The target is the ribonucleoside-diphosphate reductase alpha chain/ribonucleoside-triphosphate reductase from Alkalibacterium, possibly a single domain of it. Enzymes of this family make the building blocks of DNA. All structures and outcomes here are computed by a structure prediction model; no assay has measured any of them.

Target sequence: MTGVGFKATKKTLRNLTDIRTNTTLLHSEYKPVPVEKRLENTKVVKMENGYAKIYVGDSKEGWVESLAEYLNLLTKVENEDIHTIKISYNSVRPEGERLKTFGGTASGPAPLQEMFAGIDNVLKNKVDPYLDPIETDDKGYGSVRPVHILDIGNLIGANVVVGGKRIF

The binder is a nanobody, a single antibody domain that usually grips its target with three loops, CDR1 to CDR3. Its residues are numbered straight along the chain, not by an antibody scheme.

Starting design: QVQLQESGGGLVQPGGSLRLSCAASGSIRIIIIAGWYRQTPGNQRELVATIIAGVLIAYADSLKGRFTISRENAENTVYLQMNSLKPEDTAIYYCKYFALLSSGELDDYWGQGTQVTVSS

Computed backbone of the complex, before any changes:
């Protein structure tokens, strides 16, 4: 019998929808840095003892990079030893700072904080605990389903777009 | 201004394969979310596959592992590999990007759709 059927071998292949659901998310206290010290691009520093810190860059690219890096820490095998993710918003311009257009002011870091907290809540079954809960295995991985992906997508659209509406 | 253009659709026999691609005209800086949707006459578009930030992937449960979404970083191109095609997969397939443009605009963009027909 060739073992090429999906039931003939136990293959430990990580589904790309598998994501760790037991990682602690912390938000650093917001202490904005001087303008000349603001990072434009997001930076990630992995520390010994299972900590990783994301320094969010002060640009639309930096905001998107911070999302991608957060998801990389939760999904890629090389990051399995990370149990705590701390996000610093100190490079993000403060709420009320003028944008380049008249009448426009910066949102500050709050939309990003809400996005990451919201995603963390989805992964920990805090959004709809009675519907399709994510089941987490012995290694801390859960399989997200379409409803969880839609929730995450809506959080991204609501909180990454500055001044605009999002469509999901 | 950005227009998405699907390619790779067409007529295929049951059990066959097709590879759809989605390419953008114009200056996309970052694709944040990409997805494939399909629509049959008289029905709403339904999600087929999505990829978030190039990392988190999900598929409609009904596909049972027959389809694979992927992304080529260098070309801002998103693919849908469709295997073991069935007549039920006959539909218009649309790509959708939530993307940051070089202009700084951040919005949703839809493709025009490509017909996939699985002959019976």
């Amino acid at each position: 019998m060739t073992g090429v059927g999906f039931k003939a071998t136990k293959k430990t292949l990580r589904n790309l929808t598998d994501i760790r659901t037991n990682t602690t998310l912390l938000h650093s206290e917001y202490k904005p840095v001087p303008v000349e010290k603001r990072l434009e691009n997001t930076k990630v520093v992995k520390m010994e003892n299972g900590y990783a810190k994301i320094y969010v860059g002060d640009s639309k690219e930096g905001w998107v990079e911070s999302l991608a890096e957060y998801l990389n820490l939760l999904t890629k095998v090389e990051n399995e030893d990370i149990h705590t993710i701390k996000i610093s918003y100190n490079s993000v311009r403060p709420e009320g700072e003028r944008l380049k257009t008249f009448g426009g002011t910066a949102s500050g870091p709050a939309p990003l904080q809400e996005m990451f907290a919201g995603i963390d809540n989805v992964l920990k079954n805090k959004v709809d605990p009675y519907l399709d809960p994510i089941e987490t295995d012995d290694k801390g991985y859960g399989s997200v389903r379409p409803v969880h992906i839609l929730d995450i997508g809506n959080l991204i659209g609501a909180n990454v777009v500055v001044g605009g509406k999002r469509i999901f | 201004q950005v227009q998405l253009q699907e390619s790779g659709g067409g007529l295929v026999q049951p059990g066959g394969s097709l590879r759809l691609s989605c390419a953008a005209s114009g200056s996309i800086r970052i694709i944040i979310i990409a997805g494939w949707y399909r629509q049959t006459p008289g029905n709403q578009r339904e999600l087929v596959a999505t990829i978030i930030a190039g990392v988190l992937i999900a598929y409609a449960d009904s596909l049972k592992g027959r389809f694979t979404i992927s992304r080529e970083n260098a070309e801002n191109t998103v693919y849908l590999q469709m295997n073991s095609l069935k007549p039920e997969d006959t539909a218009i397939y649309y790509c959708k990007y939530f993307a940051l443009l070089s202009s700084g605009e951040l919005d949703d963009y839809w493709g025009q759709g490509t017909q996939v027909t699985v002959s019976s």

In the predicted complex, the nanobody lies across two helical stretches of the target, residues 60 to 75 and 146 to 160, and reaches the loops beside them. In CDR1, Arg29 forms a salt bridge with the target's Glu61, Ile30 and Ile32 rest on Val64, and Ile33 meets Ile156. In CDR2, Ala53 sits on Ala68, Val55 on Leu71 and Thr75, and Ile52, Leu56 and Ala58 all touch Ile149. In CDR3, Leu100 lies over Lys60 and Glu61, Gly104 makes a backbone hydrogen bond to Lys60, and Leu106 meets Val160 and Val161. The surface is mostly nonpolar, with a charged edge at Lys60 and Glu61.

Each step below changes the best design so far, called the template. Try to answer each question before reading on.

## Step 1: positions 100 and 104

Which direction does binding move with phenylalanine in place of Leu100 and serine in place of Gly104, both in CDR3?

Prediction: Upward, by a clear margin. Leu100 covers the target's Lys60 and Glu61; Phe100 covers Lys60 and Val160 instead. Ser104 keeps a hydrogen bond to Lys60, now through its side chain. The whole binder also shifts, and Ile30 gains contact with Lys60. The larger aromatic ring may help by reaching nonpolar Val160, but the two substitutions are not separated. Both enter the template.

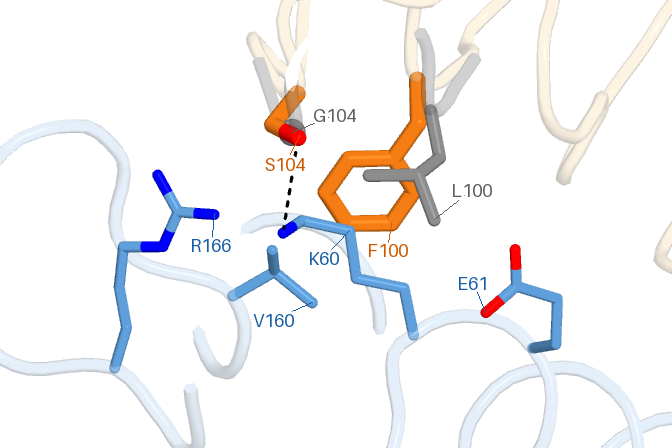
Phenylalanine in place of Leu100 and serine in place of Gly104, with old side chains gray, new ones orange, and the target's Lys60, Glu61, Val160 and Arg166 blue. Here and below, any dashes link polar atoms that lie close in one sampled model; only those that persist from model to model count as bonds in the text.

## Step 2: positions 30 and 53

Indicate whether glutamine in place of Ile30 (CDR1) together with phenylalanine in place of Ala53 (CDR2) raises, lowers, or preserves binding to the target.

Prediction: Lowers it, by a wide margin. Ile30 packs against the target's Lys60, Glu61 and Val64, whereas Gln30 keeps only a faint touch on Val64. Phe53 holds Ala53's contacts with Leu67 and Ala68 and adds Val64, yet the pose shifts and Val55 loses Ala68 and Leu71. One likely factor is that polar glutamine suits Val64 less well than isoleucine does. The template is unchanged.

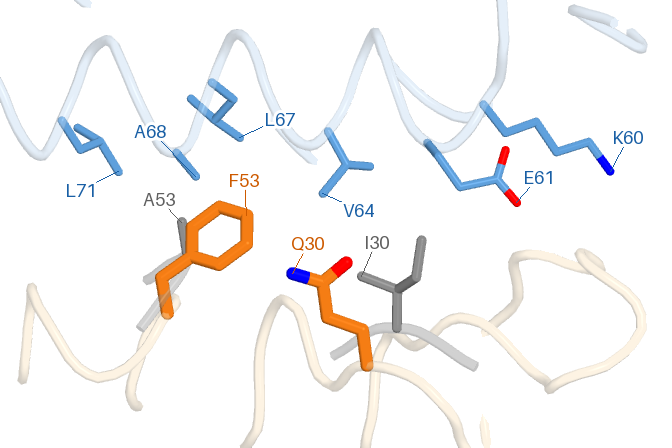
Glutamine in place of Ile30 and phenylalanine in place of Ala53, near the target's Lys60, Glu61, Val64, Leu67, Ala68 and Leu71.

## Step 3: positions 30, 33 and 100

With respect to the target, would you kindly let me know whether the variant with arginine in place of Ile30, glutamine in place of Ile33 and tyrosine in place of Phe100 is predicted to be an improvement on the template?

Prediction: No, a large step backward. In the template, Ile30 covers Lys60, Glu61 and Val64, Ile33 meets Ile156, and Phe100 lies on Lys60 and Val160. The model finds no dependable placement for the variant, so its new contacts cannot be read. Arg30 would bring positive charge near Lys60, a plausible source of repulsion, though three substitutions share the result. None is kept.

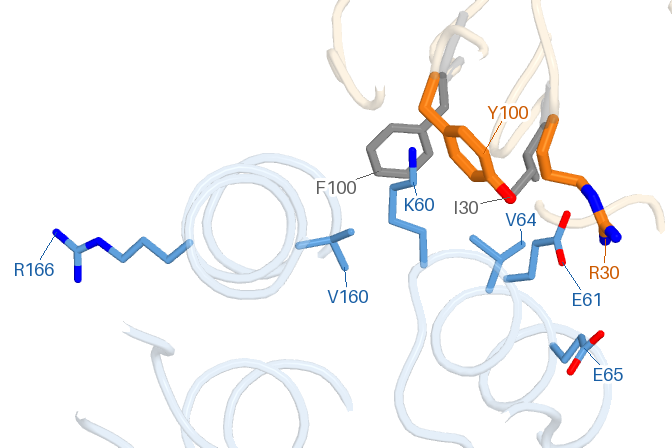
Arginine in place of Ile30 and tyrosine in place of Phe100, with the target's Lys60, Glu61, Val64, Glu65, Val160 and Arg166.

## Step 4: positions 32 and 58

For the variant with tyrosine in place of Ile32 (CDR1) and tyrosine in place of Ala58 (CDR2), indicate the direction of any change in binding to the target.

Prediction: Upward; binding clearly improves. Ile32 touches only Val64. Tyr32 covers Val64, Leu67, Ile156 and Val160, and its side chain hydrogen-bonds to the backbone of Val64. Ala58 reaches only Ile149, while Tyr58 also covers Arg145 and Pro146. Large aromatic side chains probably suit these places because they bury more nonpolar surface. The pair outweighs two small losses, Ile52 from Ile149 and Leu56 from Val144, and both tyrosines join the template.

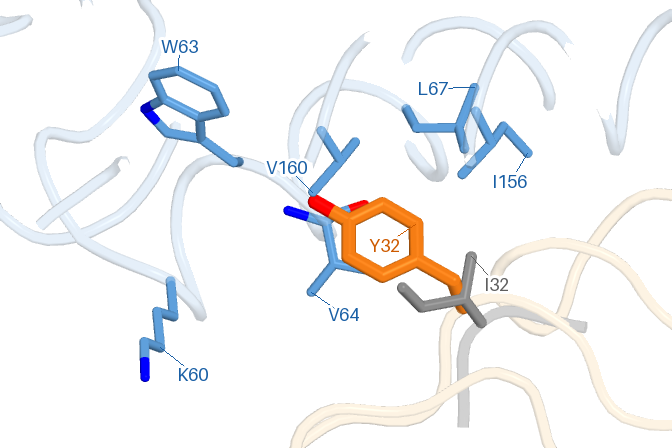
Tyrosine in place of Ile32, with the target's Lys60, Trp63, Val64, Leu67, Ile156 and Val160.

## Step 5: positions 58 and 106

Is it true, as my colleague thinks, that the variant with glutamate in place of Tyr58 and valine in place of Leu106 binds the target more poorly than the template? I would value your opinion.

Prediction: Yes, your colleague is right, and the drop is large. Tyr58 rests on the target's Arg145, Pro146 and Ile149; Leu106, in CDR3, rests on Val160 and Val161. The variant has no trustworthy pose, so neither replacement's contacts can be described. Glutamate lacks the ring that covers Pro146 and Ile149, which may matter more than any attraction to Arg145. The template keeps Tyr58 and Leu106.

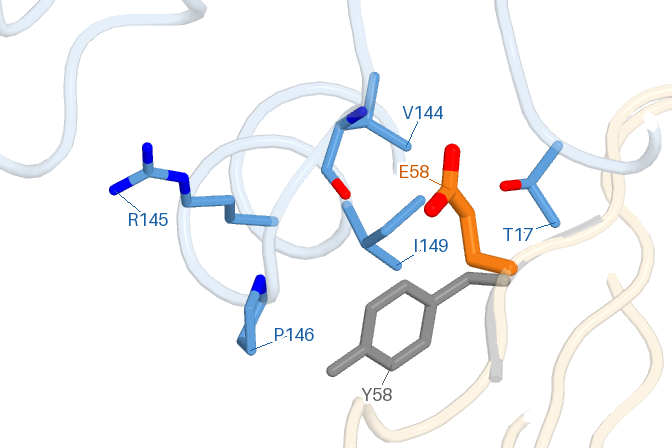
Glutamate in place of Tyr58, laid onto the earlier design's pose, with the target's Thr17, Val144, Arg145, Pro146 and Ile149.

## Step 6: positions 32 and 58

Which direction does binding move with leucine in place of Tyr32 and asparagine in place of Tyr58?

Prediction: Downward, and far. Leu32 still meets the target's Val64, Ile156 and Val160, but loses Leu67 and the hydrogen bond to Val64's backbone. Asn58 gains a side-chain hydrogen bond to the backbone of Val144, yet gives up Arg145 and Pro146. The smaller side chains probably cover too little surface, and one new hydrogen bond does not make up for it. Both tyrosines stay.

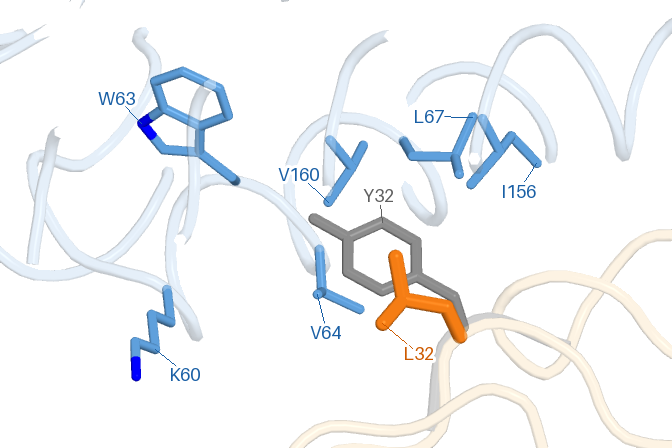
Leucine in place of Tyr32, with the target's Lys60, Trp63, Val64, Leu67, Ile156 and Val160.

## Step 7: positions 58 and 100

Indicate whether isoleucine in place of Tyr58 together with aspartate in place of Phe100 raises, lowers, or preserves binding to the target.

Prediction: Lowers it, by a wide margin. Ile58 retains Ile149 but loses Arg145 and Pro146. Asp100 replaces Phe100's packing on Lys60 with a salt bridge to the same lysine. Elsewhere, Tyr32 loses its hydrogen bond to Val64 and its contact with Leu67. Opposite charges attract, but here that appears not to offset the lost packing. The template stands.

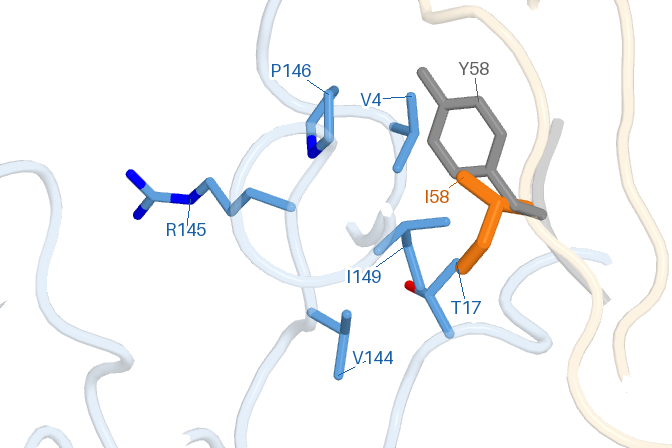
Isoleucine in place of Tyr58, with the target's Val4, Thr17, Val144, Arg145, Pro146 and Ile149.

## Step 8: positions 55 and 57

With respect to the target, would you kindly let me know whether the variant with leucine in place of Val55 and serine in place of Ile57, both in CDR2, is predicted to be an improvement on the template?

Prediction: No, a large step backward. Val55 sits against the target's Ala68, Leu71 and Asn72, while Ile57 only grazes Thr17. The model cannot place the variant reliably. Leucine is slightly larger than valine and may fit less well beside Ala68, but the contacts do not settle which substitution does the harm. Neither is adopted.

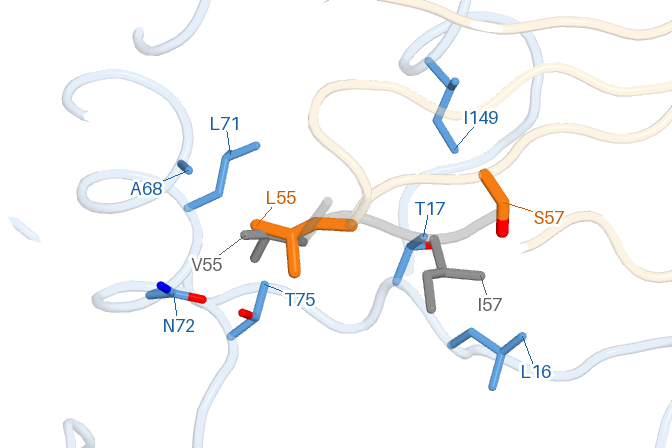
Leucine in place of Val55 and serine in place of Ile57, with the target's Leu16, Thr17, Ala68, Leu71, Asn72, Thr75 and Ile149.

## Step 9: positions 32, 52 and 57

For the variant with aspartate in place of Tyr32, leucine in place of Ile52 and arginine in place of Ile57, indicate the direction of any change in binding to the target.

Prediction: Downward; binding deteriorates severely. Asp32 holds no steady contact where Tyr32 covered Val64, Leu67, Ile156 and Val160. Leu52 trades Leu71 for Ile149 while keeping Ile152, and Arg57 makes a backbone hydrogen bond to Thr17. The pose shifts, and Ile33 and Phe98 both lose Ile156. A charged aspartate is a poor match for so nonpolar a patch, a likely contributor. The template is unaltered.

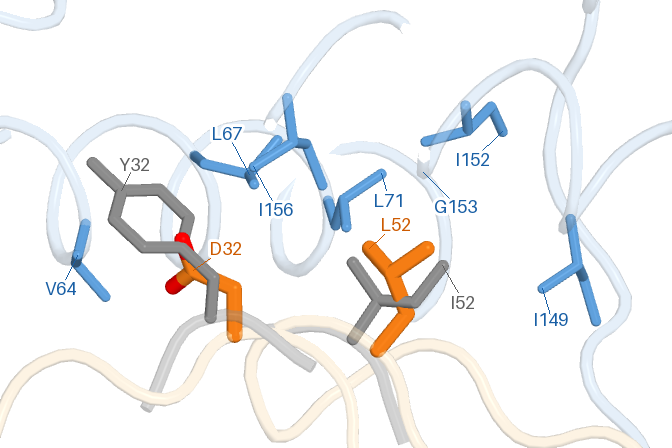
Aspartate in place of Tyr32 and leucine in place of Ile52, with the target's Val64, Leu67, Leu71, Ile149, Ile152, Gly153 and Ile156.

## Step 10: positions 32 and 57

Is it true, as my colleague thinks, that the variant with isoleucine in place of Tyr32 and threonine in place of Ile57 binds the target more poorly than the template? I would value your opinion.

Prediction: Yes, your colleague is right, by a wide margin. Ile32 touches only Val64, losing Leu67, Ile156, Val160 and the hydrogen bond. Thr57 gains a side-chain hydrogen bond to the backbone of the target's Leu16, and Phe98 loses Ile156. Isoleucine is nonpolar but smaller than tyrosine, so reach may count here as well as greasiness. Tyr32 and Ile57 remain.

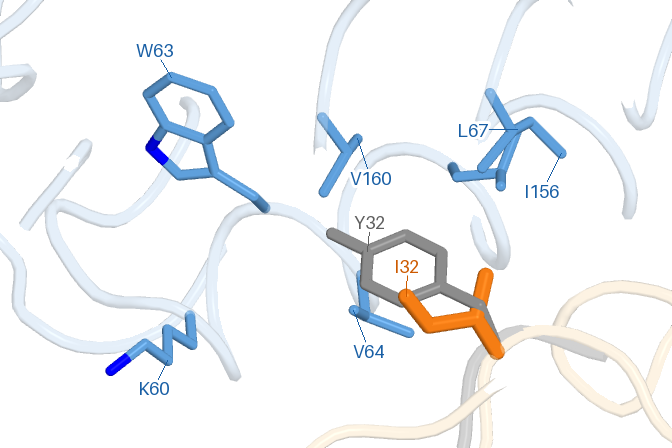
Isoleucine in place of Tyr32, with the target's Lys60, Trp63, Val64, Leu67, Ile156 and Val160.

## Step 11: positions 32, 53 and 57

Which direction does binding move with methionine in place of Tyr32, tryptophan in place of Ala53 and asparagine in place of Ile57?

Prediction: Downward, by a large amount. The template has Tyr32 spread over Val64, Leu67, Ile156 and Val160, and Ala53 close against Leu67 and Ala68. With the variant, no pose can be relied on. Tryptophan is far bulkier than alanine and may crowd the helix, though the three substitutions cannot be told apart. All are dropped.

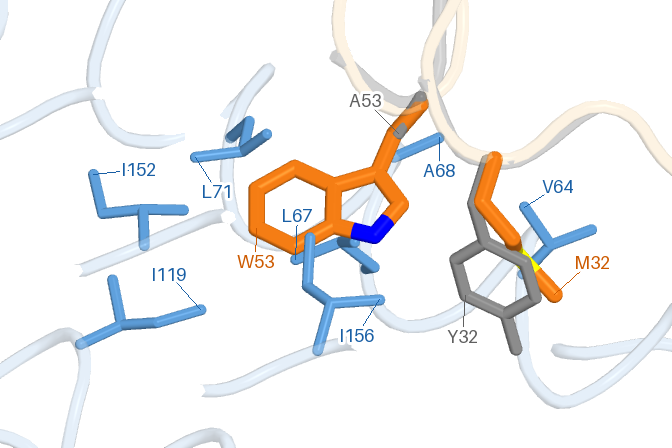
Methionine in place of Tyr32 and tryptophan in place of Ala53, laid onto the earlier design's pose, with the target's Val64, Leu67, Ala68, Leu71, Ile119, Ile152 and Ile156.

## Step 12: positions 53 and 56

Indicate whether glycine in place of Ala53 together with lysine in place of Leu56, both in CDR2, raises, lowers, or preserves binding to the target.

Prediction: Lowers it, drastically. Ala53 packs on the target's Leu67 and Ala68, and Leu56 on Leu71. The model loses any clear placement for the variant. Lysine puts a positive charge where leucine meets a nonpolar partner, a probable handicap, while glycine removes alanine's small side chain. The template retains Ala53 and Leu56.

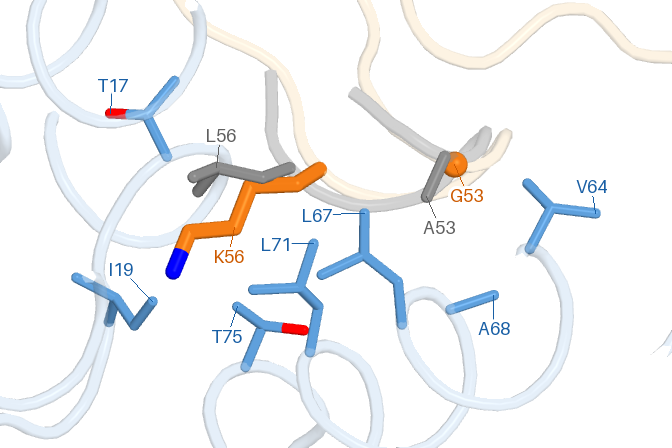
Lysine in place of Leu56 and glycine in place of Ala53, laid onto the earlier design's pose, with the target's Thr17, Ile19, Val64, Leu67, Ala68, Leu71 and Thr75.

## Step 13: positions 29, 53 and 106

With respect to the target, would you kindly let me know whether the variant with tyrosine in place of Arg29, aspartate in place of Ala53 and phenylalanine in place of Leu106 is predicted to be an improvement on the template?

Prediction: No, it falls far behind. Arg29 pairs with the target's Glu61 but also lies near like-charged Lys60. Ala53 contacts Leu67 and Ala68, and Leu106 contacts Val160 and Val161. The variant's pose is too uncertain to interpret. Aspartate's charge probably sits badly against Leu67 and Ala68, but the other two substitutions may contribute. The template carries on as before.

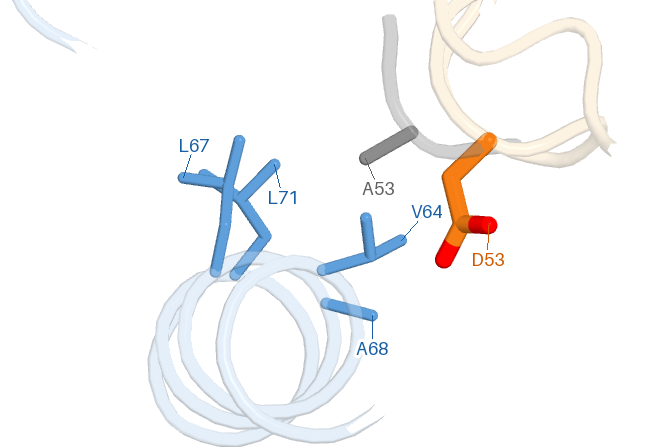
Aspartate in place of Ala53, with the target's Val64, Leu67, Ala68 and Leu71.

## Step 14: positions 32 and 104

For the variant with methionine in place of Tyr32 and lysine in place of Ser104, indicate the direction of any change in binding to the target.

Prediction: Downward; binding deteriorates greatly. Met32 keeps Val64 alone of Tyr32's four packing partners and makes no hydrogen bond. Ser104 has only a light touch on Lys60, and Lys104 has no lasting contact at all. Two lysines facing each other would tend to repel, which may add to the loss at position 32. Neither substitution is carried forward.

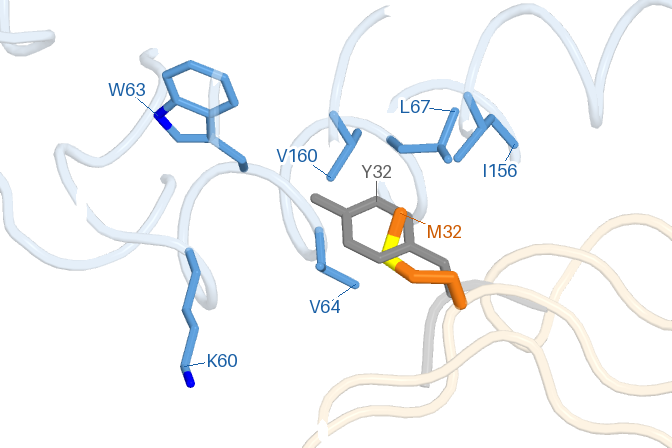
Methionine in place of Tyr32, with the target's Lys60, Trp63, Val64, Leu67, Ile156 and Val160.

## Step 15: positions 32 and 59

Is it true, as my colleague thinks, that the variant with asparagine in place of Tyr32 and phenylalanine in place of Tyr59 binds the target more poorly than the template? I would value your opinion.

Prediction: Yes, your colleague is right, and the gap is large. Tyr32 is a central contact, whereas Tyr59, in CDR2, merely brushes the target's Thr17. No firm pose emerges for the variant. Asparagine is small and polar, so it probably cannot replace tyrosine's cover over Val64, Leu67, Ile156 and Val160. Both original tyrosines stay.

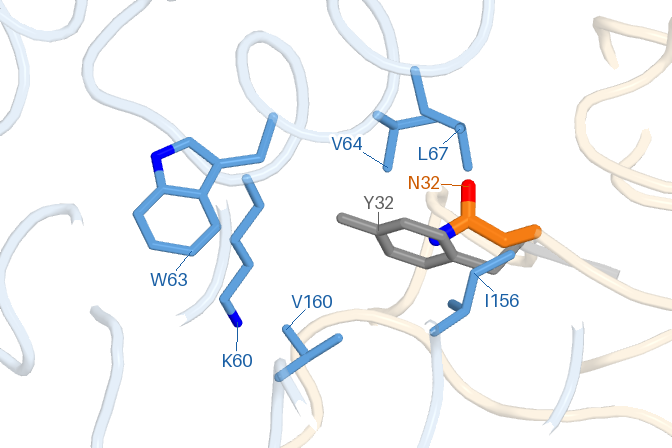
Asparagine in place of Tyr32, with the target's Lys60, Trp63, Val64, Leu67, Ile156 and Val160.

## Step 16: positions 29, 100 and 104

Which direction does binding move with alanine in place of Arg29, glutamine in place of Phe100 and glycine in place of Ser104?

Prediction: Upward, by a clear margin. Ala29 has no steady contact, so the salt bridge to Glu61 disappears, along with the like charge near Lys60. Gln100 still packs on Lys60, and Gly104 only skims Lys60 and Val161. Ser102 gains a backbone hydrogen bond to Lys60, Ile52 regains Ile149 and Leu56 regains Val144, while Tyr32 loses its hydrogen bond. Relief of repulsion at Lys60 may help, but the contacts do not isolate a cause. All three substitutions enter the template.

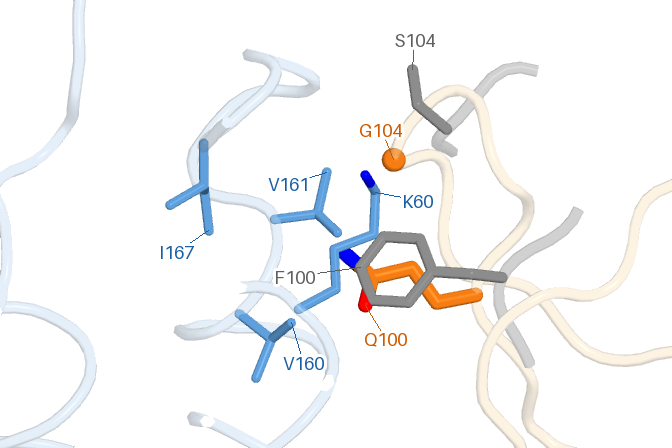
Glutamine in place of Phe100 and glycine in place of Ser104, with the target's Lys60, Val160, Val161 and Ile167.

## Step 17: positions 32 and 53

Indicate whether isoleucine in place of Tyr32 together with leucine in place of Ala53 raises, lowers, or preserves binding to the target.

Prediction: Lowers it, by a wide margin. Ile32 keeps Val64 but loses Leu67, Ile156 and Val160. Leu53 still rests on Leu67 and Ala68, as Ala53 does. Around them, Ile30 loses Lys60, and Ile52 loses Leu71 and Ile149. The smaller side chain at 32 probably leaves nonpolar surface uncovered. The template is kept.

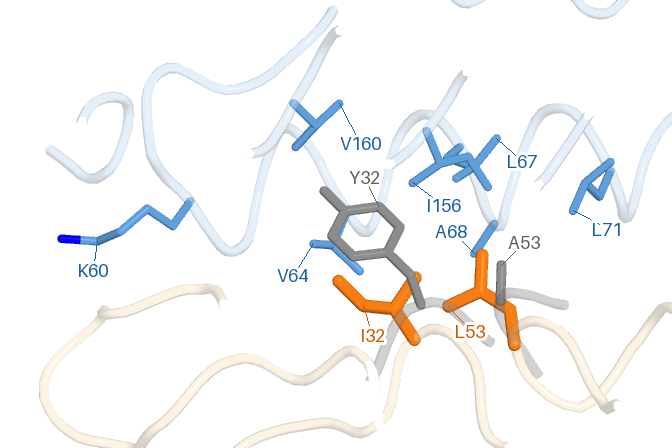
Isoleucine in place of Tyr32 and leucine in place of Ala53, with the target's Lys60, Val64, Leu67, Ala68, Leu71, Ile156 and Val160.

## The final design

The best design is the template from step 16. It differs from the start by alanine in place of Arg29, tyrosine in place of Ile32, tyrosine in place of Ala58 and glutamine in place of Leu100; position 104 is glycine again. It is predicted to bind far better than the start, with a confident interface.

Final design: QVQLQESGGGLVQPGGSLRLSCAASGSIAIIYIAGWYRQTPGNQRELVATIIAGVLIYYADSLKGRFTISRENAENTVYLQMNSLKPEDTAIYYCKYFAQLSSGELDDYWGQGTQVTVSS

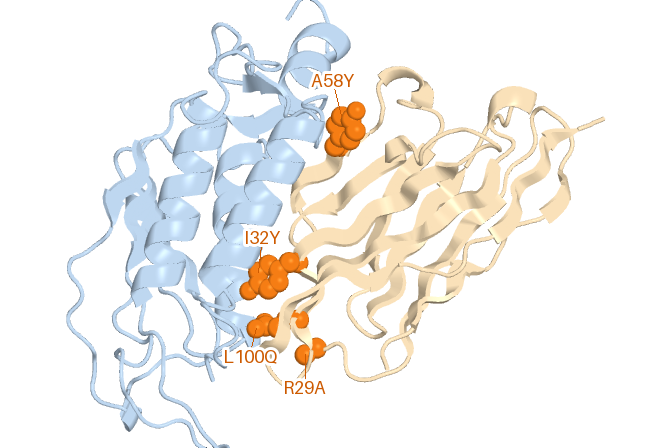
The whole final complex, target pale blue and binder pale orange, with the side chains that differ from the start as orange spheres.

## What this target wants from a binder

The predictions favor a broad nonpolar face laid over the target's two helical stretches. Nearly every substitution was tried in company, so these lessons are leanings, not isolated effects.

Position 32 favors tyrosine, which covers Val64, Leu67, Ile156 and Val160. Every variant with leucine, isoleucine, methionine, asparagine or aspartate there falls far behind. Its hydrogen bond seems dispensable, since the final design lacks it. Position 58 also favors tyrosine, over Arg145, Pro146 and Ile149; variants with glutamate, asparagine or isoleucine all lose heavily.

Position 53 favors alanine, close against Leu67 and Ala68. Variants with glycine, leucine, phenylalanine, tryptophan or aspartate there all do badly. Nonpolar side chains also look best kept at 30, 33, 52, 55, 56 and 106, although the evidence for each comes from mixed variants.

Near Lys60, packing and hydrogen bonding appear to serve better than added charge. Glutamine at 100 and alanine at 29 belong to the best design, while aspartate at 100 and lysine at 104 appear only in variants that fall far behind. What to avoid, then, is charge on the nonpolar helical face, undersized side chains at 32 and 58, and any change of size at 53.